Scientist: The target is a RelE/StbE family addiction module toxin from Actinomycetes.
Target sequence: MSVRWSIEFSEEVRIWYAGLTPTGKASTDRVLERLALQGNMLRMPHSRPLGDGLHELRFSCENVNRRITYVFDPDRRVVTLTTFRKQRQNERTEVLRARRAQAAHEASRHAEEKNGRRS
Starting nanobody: QVQLQESGGGLVQAGGSLRLSCTASGRTFEIYVMGWFRQAPGKEREFVATVNFRGTITDYADSVKGRFTISRDNAKNTVYLQMNSLKPEDTAVYYCAATDGYFSNNPDKYQYWGQGTQVTVSS

Structure prediction before any mutation:
């Protein structure tokens, strides 16, 4: 039986998700379930690698082309970072923002691993 | 925003059953993912089970799969944990928790917590 990946929301993604309609949450849940079940095997058109371990989840939600950026952490965890609506000219800026969030997450995880007794 | 209160704990013999309840005060219970965690003496708080806002998606710790069932009744602002085939190792304080995000087995991702209810399983 395949092992399900856990998905952890960043504060940014949590706030966005909390503001969705029930229909928007349901459609987002279906996309996140696919990611949880397939993990690092998820491919285009649902996920695109952005290099250096950064990925983007791709879907429509509430009539908006939505992106959620994420990384794979140890122990079959997917950690989300940022979310944005895809627009004609915003991808470079949003990818850079996601890389900063990735760096902050990786720094925080390494600190927790060194000080796991304090968590 | 939401206050959580667990109930239903107690003393039970091994092999027995208990049903825990967690009732929320507030008007937005249906936006929350609900979870159960437990903490035995001398151990860290551990994940038990979680259920999404509609009650349609669940997840469980390996140690409780097949024995415990999480469910929710949004009309009553209540989440339940049905615990069957209880073992002494299930002895712990059980906590109800809520987040307006997606599932996590990490307690740091839950914003609201109840005060806990004691479950003691005797051999």
All structures and binding effects discussed here are computed estimates, and only experiments could confirm them.

Scientist: Counting residues straight along each chain, the first step is a single substitution in the binder's CDR3, G101D. What does it do?

Colleague: It is disfavored by the calculation, so the starting design remains the incumbent. G101 lies lightly against the target's F9, R14 and Y17. With D101 the model settles on no reliable placement, so there are no new contacts to read. A likely reason is size: glycine has no side chain, and aspartate puts one where this pose may have little room.

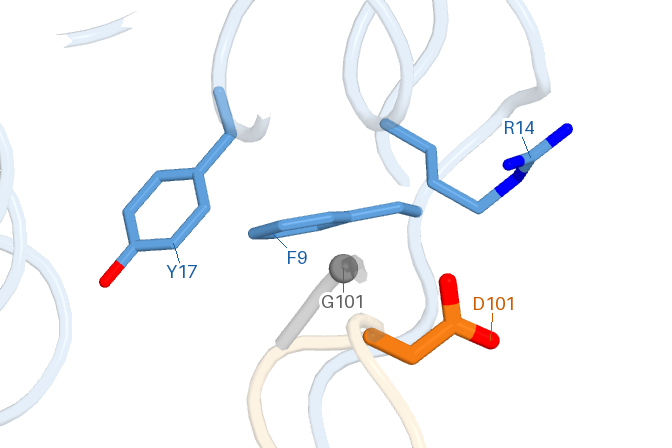
Close-up of G101D, old side chain gray and new one orange, with the target's F9, R14 and Y17 in blue. Throughout, dashed lines are the polar contacts of just the one model drawn; the text counts only contacts that most of the models share.

Scientist: Next, three CDR3 substitutions arrive together: D100A, Y102T and F103N. How do they fare?

Colleague: The modelled interaction gets weaker, and the incumbent stays. Before the change, D100 forms a salt bridge with the target's R14 and also touches A18. Y102 lies against I7, F9, D29 and L32 and hydrogen-bonds to E33, while F103 covers R4. The triple variant has no dependable pose. The set removes one negative charge and two aromatic rings, which probably hurts, but the step cannot say which loss matters most.

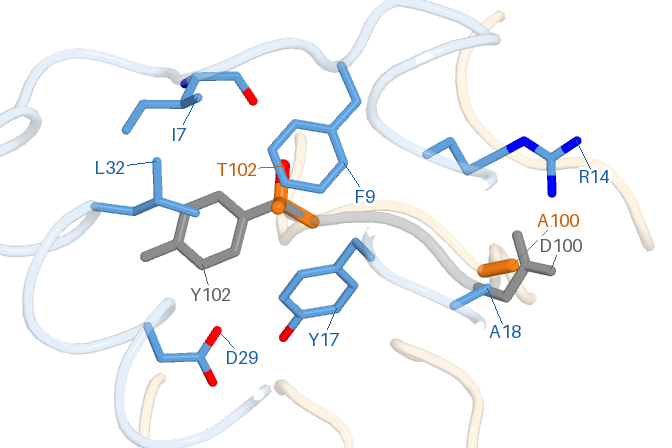
Close-up of Y102T and D100A, with the variant laid onto the earlier design's pose and the target's I7, F9, R14, Y17, A18, D29 and L32 drawn.

Scientist: What about Q111I, near the end of CDR3?

Colleague: The calculation disfavors it, and the incumbent is unchanged. Q111 has only a glancing contact with the target's R14, and I111 gives no placement worth interpreting. Isoleucine cannot offer the polar group that glutamine has, which may count beside a charged arginine. Still, the original contact is so slight that it hardly accounts for the result.

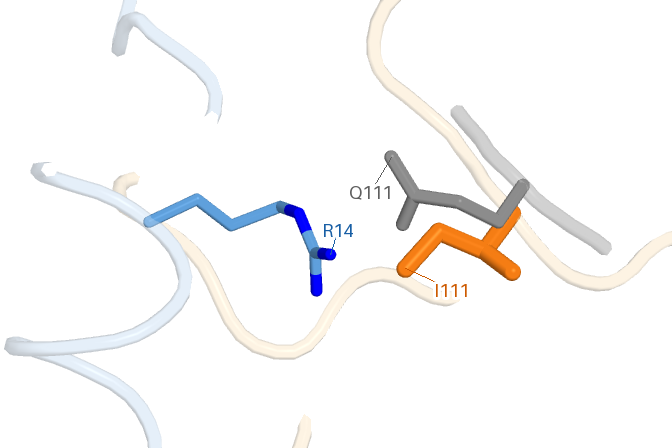
Close-up of Q111I with the target's R14.

Scientist: Now F53N in CDR2, combined with G101I and Y102W in CDR3?

Colleague: This combination comes out weaker in the model, so it is not carried forward. In the incumbent, F53 rests on the target's K25, G101 skims F9, R14 and Y17, and Y102 makes the broad contact already described. None of the three replacements can be placed with confidence. F53N gives up an aromatic ring and G101I adds a branched side chain in place of none. Either could be responsible, and Y102W cannot be judged from this mixture.

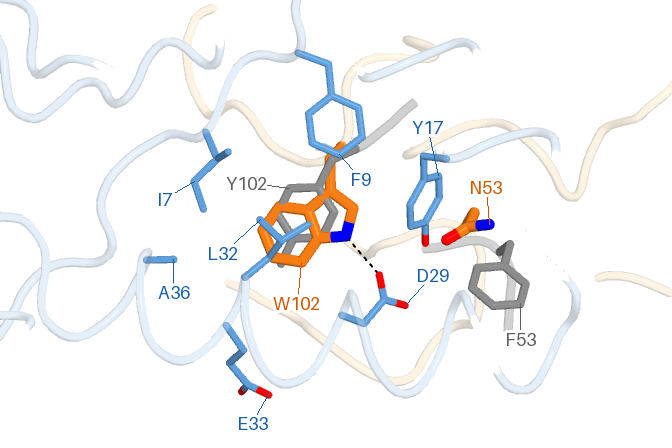
Close-up of Y102W and F53N with the target's I7, F9, Y17, D29, L32, E33 and A36.

Scientist: And F53W with D59E, both in CDR2, plus Y102H in CDR3?

Colleague: Disfavored again, and the incumbent holds. F53 starts on the target's K25, D59 lies loosely near R4, and Y102 spans I7, F9, D29 and L32 with its hydrogen bond to E33. The new set has no pose to trust. D59E keeps its negative charge and F53W stays aromatic, so the smaller, more polar ring of H102 is a reasonable suspect beside I7, F9 and L32. That remains a guess, because the three are not separated.

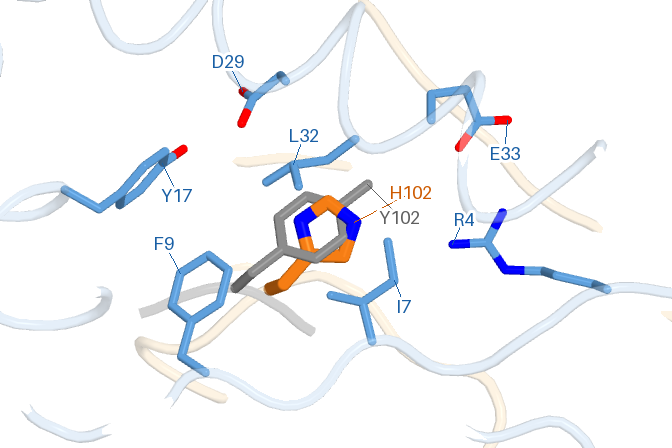
Close-up of Y102H with the target's R4, I7, F9, Y17, D29, L32 and E33.

Scientist: N106H is alone this time, further along CDR3. What happens?

Colleague: The modelled interaction weakens, and the incumbent is kept. N106 has just a light contact with the target's E8, and H106 brings no clear pose. The contacts don't explain the drop.

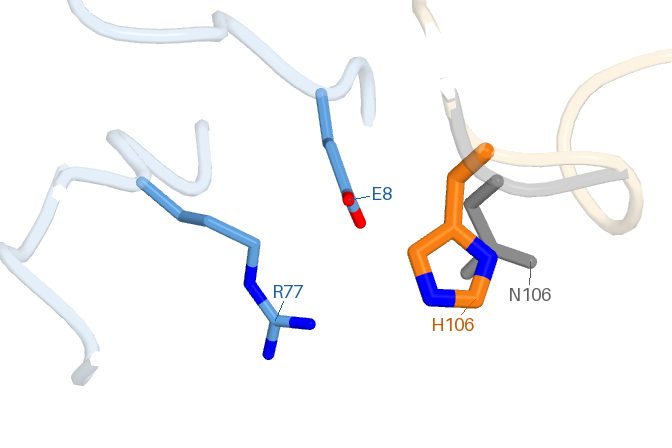
Close-up of N106H, the variant laid onto the earlier design's pose, with the target's E8 and R77.

Scientist: Y102W now stands by itself. Does tryptophan suit that position?

Colleague: Yes, it is favored by the calculation and becomes the new incumbent. W102 still lies against the target's I7, F9, D29 and L32, though the hydrogen bond Y102 made to E33 disappears. Elsewhere, the backbone of the binder's I31 gains a hydrogen bond to K25. The larger aromatic surface of tryptophan probably suits the nonpolar I7, F9 and L32 well enough to outweigh the lost hydrogen bond.

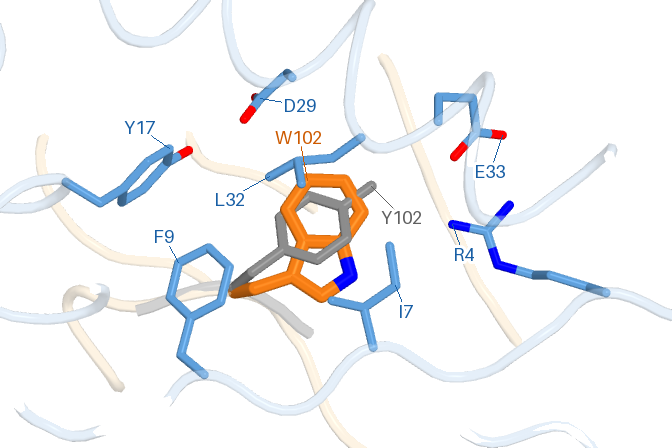
Close-up of Y102W with the target's R4, I7, F9, Y17, D29, L32 and E33.

Scientist: With W102 in place, what does G101A do next to it?

Colleague: It is strongly disfavored, and the incumbent stays. G101 touches the target's F9, R14 and Y17 only lightly, and A101 leaves the model without a credible pose. Alanine adds just one methyl group, so tight space or a change in loop flexibility is possible, but the contacts do not show why the fall is so large.

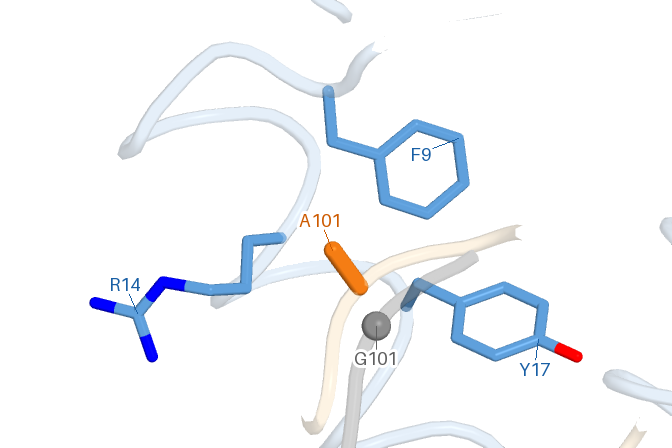
Close-up of G101A with the target's F9, R14 and Y17.

Scientist: Y32P moves to CDR1. What is the result?

Colleague: The calculation disfavors it, so Y32 remains. Y32 has no lasting contact with the target, whereas P32 rests on Y17, and the whole pose shifts. D59 gains a salt bridge with the target's R4, but the I31 backbone loses its hydrogen bond to K25 and D100 loses its contact with A18. Proline restricts the backbone, which may disturb the neighboring I31.

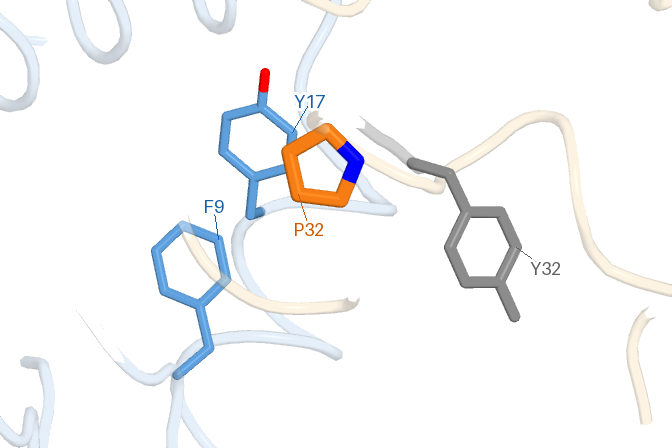
Close-up of Y32P, the old binder laid onto the new pose, with the target's F9 and Y17.

Scientist: The next step combines F53Y in CDR2 with G101A and K109S in CDR3. Where does that land?

Colleague: The modelled interaction gets stronger, and all three substitutions enter the incumbent. F53 had covered the target's P22, K25 and A26; Y53 instead lies on Y17 and hydrogen-bonds to Y17 and D29. A101 now contacts E8, and S109 replaces K109's packing against E8 with a hydrogen bond.

The binder also shifts. R54 trades its contact with A26 for a salt bridge with D29, D59 reaches R4, and W102 gains a backbone-to-backbone hydrogen bond with I7. The N52 bond to D29 and the I31 backbone bond to K25 are lost. The added polar and charged pairings may explain the gain, but no single substitution can claim it. G101A fails alone in the earlier pose, so its effect seems to depend on its surroundings.

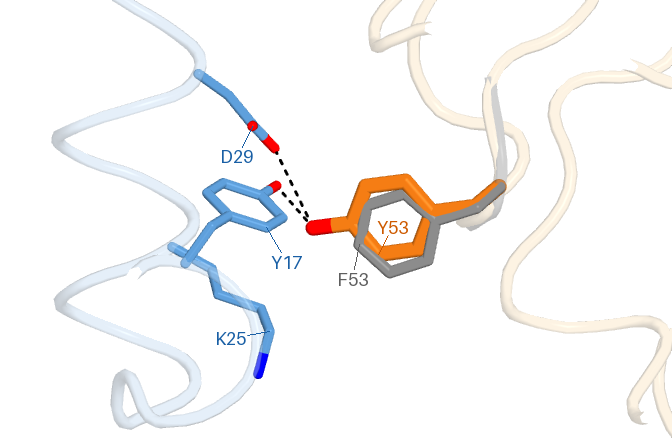
Close-up of F53Y, the old binder laid onto the new pose, with the target's Y17, K25 and D29.

Scientist: From there, R54H in CDR2 comes with D100N and D108S in CDR3. How does it compare?

Colleague: Worse in the model, so the incumbent keeps R54, D100 and D108. R54's salt bridge with the target's D29 shrinks to a faint contact from H54 with K25 and D29. D100's salt bridge with R14 becomes a plain hydrogen bond from N100. D108S does remove a negative charge sitting near the target's D75, yet Y53 loses its hydrogen bond to Y17. Weaker charge pairing at 54 and 100 is the likely cause, with the shares unresolved.

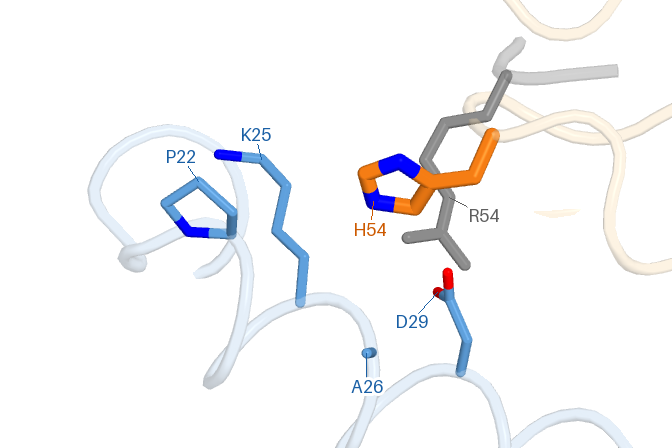
Close-up of R54H with the target's P22, K25, A26 and D29.

Scientist: Position 111 comes up again, now as Q111G. Any effect?

Colleague: Essentially none: the calculation rates it level with the incumbent, which is retained. Neither Q111 nor G111 holds a steady contact with the target in this pose, so a neutral result is unsurprising.

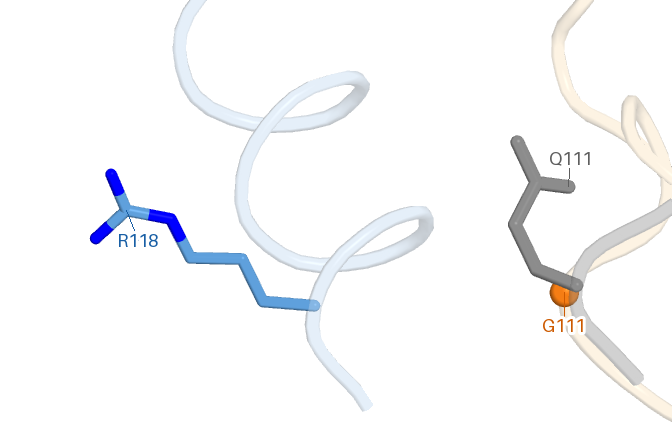
Close-up of Q111G with the target's R118.

Scientist: What does F103A do in CDR3?

Colleague: It is heavily disfavored, and F103 stays in the incumbent. F103 covers the target's R4, and its backbone pairs with the backbone of I7. A103 keeps that backbone hydrogen bond but loses the contact with R4, and nearby S104 comes away from S6. New contacts from R54 to A26 and from W102 to Y17 do not make up for it, nor does D108 moving away from D75. The missing aromatic bulk over R4 is the probable reason.

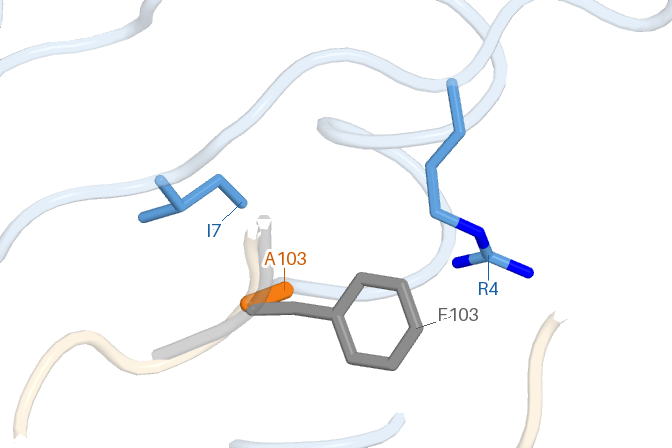
Close-up of F103A with the target's R4 and I7.

Scientist: And Y53R, back in CDR2?

Colleague: The calculation favors it, and R53 joins the incumbent. On contacts alone this is surprising. Y53 hydrogen-bonds to the target's Y17 and D29 and lies on Y17, while R53 only skims F9 and Y17. The one listed gain is W102 settling against Y17. That may help, but the contacts don't fully explain the improvement.

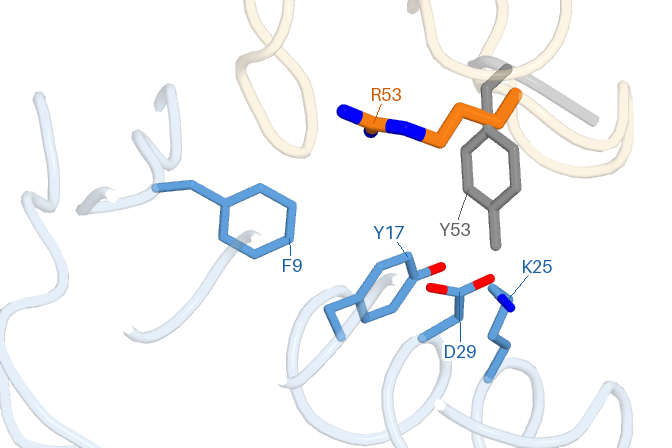
Close-up of Y53R with the target's F9, Y17, K25 and D29.

Scientist: R53Y then reverses that change, alongside F29S in CDR1 and D100T in CDR3. What follows?

Colleague: The modelled interaction is about as strong as before, so the incumbent stays with F29, R53 and D100. Y53 recovers its hydrogen bonds to Y17 and D29 and lies on Y17 and K25. T100 only grazes F9, giving up D100's contact with R14. Position 29 has no steady contact either way. Meanwhile E30 forms a salt bridge with R14, and Y32 reaches F9 and Y17. Gains and losses may roughly cancel, with E30 perhaps standing in for D100's charge.

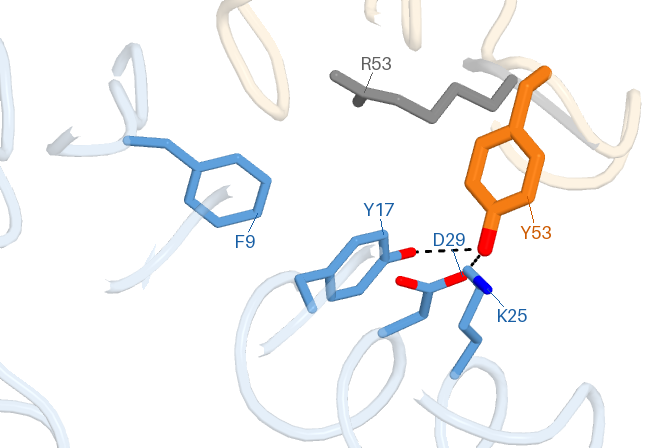
Close-up of R53Y with the target's F9, Y17, K25 and D29.

Scientist: Next come R54K and T58S in CDR2, with S109R in CDR3. What is the outcome?

Colleague: The combination is strongly disfavored, and the incumbent is untouched. R54 has its salt bridge with the target's D29, T58 lies lightly by R4, and S109 hydrogen-bonds to E8. The variant has no reliable pose. Simple charge does not explain it, since K54 keeps a positive charge and R109 adds one near the acidic E8. The culprit stays unknown.

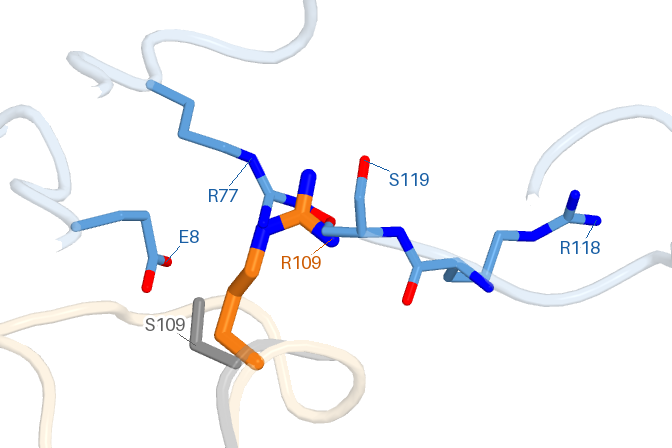
Close-up of S109R, the variant laid onto the earlier design's pose, with the target's E8, R77, R118 and S119.

Scientist: Which design is the overall best, then?

Colleague: The incumbent after Y53R. It carries R53, A101, W102 and S109, and is computed to be far better than the start.
Final design: QVQLQESGGGLVQAGGSLRLSCTASGRTFEIYVMGWFRQAPGKEREFVATVNRRGTITDYADSVKGRFTISRDNAKNTVYLQMNSLKPEDTAVYYCAATDAWFSNNPDSYQYWGQGTQVTVSS

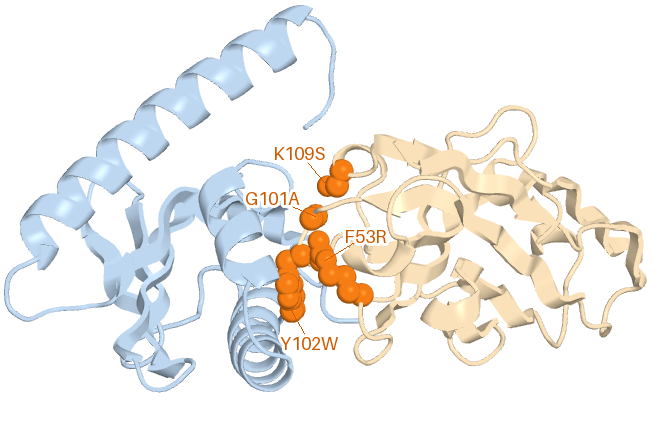
The whole final complex, target pale blue and binder pale orange, with side chains that differ from the start as orange spheres.

Scientist: So what does this target want from a binder?

Colleague: The predictions favor a large aromatic side chain at the center of CDR3. W102 lies across the target's I7, F9, Y17, D29, L32 and E33, and tryptophan beats tyrosine there when tested alone. Threonine and histidine appear only in losing combinations. Beside it, F103 should stay aromatic to cover R4, as the alanine result shows directly.

Around that center, the predictions favor matching charge and polarity. R54 pairs with D29, D59 with R4, and S109 hydrogen-bonds to E8. An acidic D100 suits R14, though threonine is tolerated when E30 takes up that pairing. Replacing R54 loses in both combinations tried, but neither isolates it.

Position 101 calls for care. Aspartate and alanine each fail alone, and isoleucine fails in a mixture, yet alanine is accepted once the pose shifts, so small is the safest reading. Position 53 is more permissive: arginine edges past tyrosine in the direct comparison, for reasons the contacts leave open. At 111, glycine is neutral in the later pose, while isoleucine is disfavored in the earlier one.

What to avoid, by these predictions, is trimming the aromatic pair at 102 and 103, weakening the charge pairs around it, or assuming that a substitution will behave the same way after the pose has moved.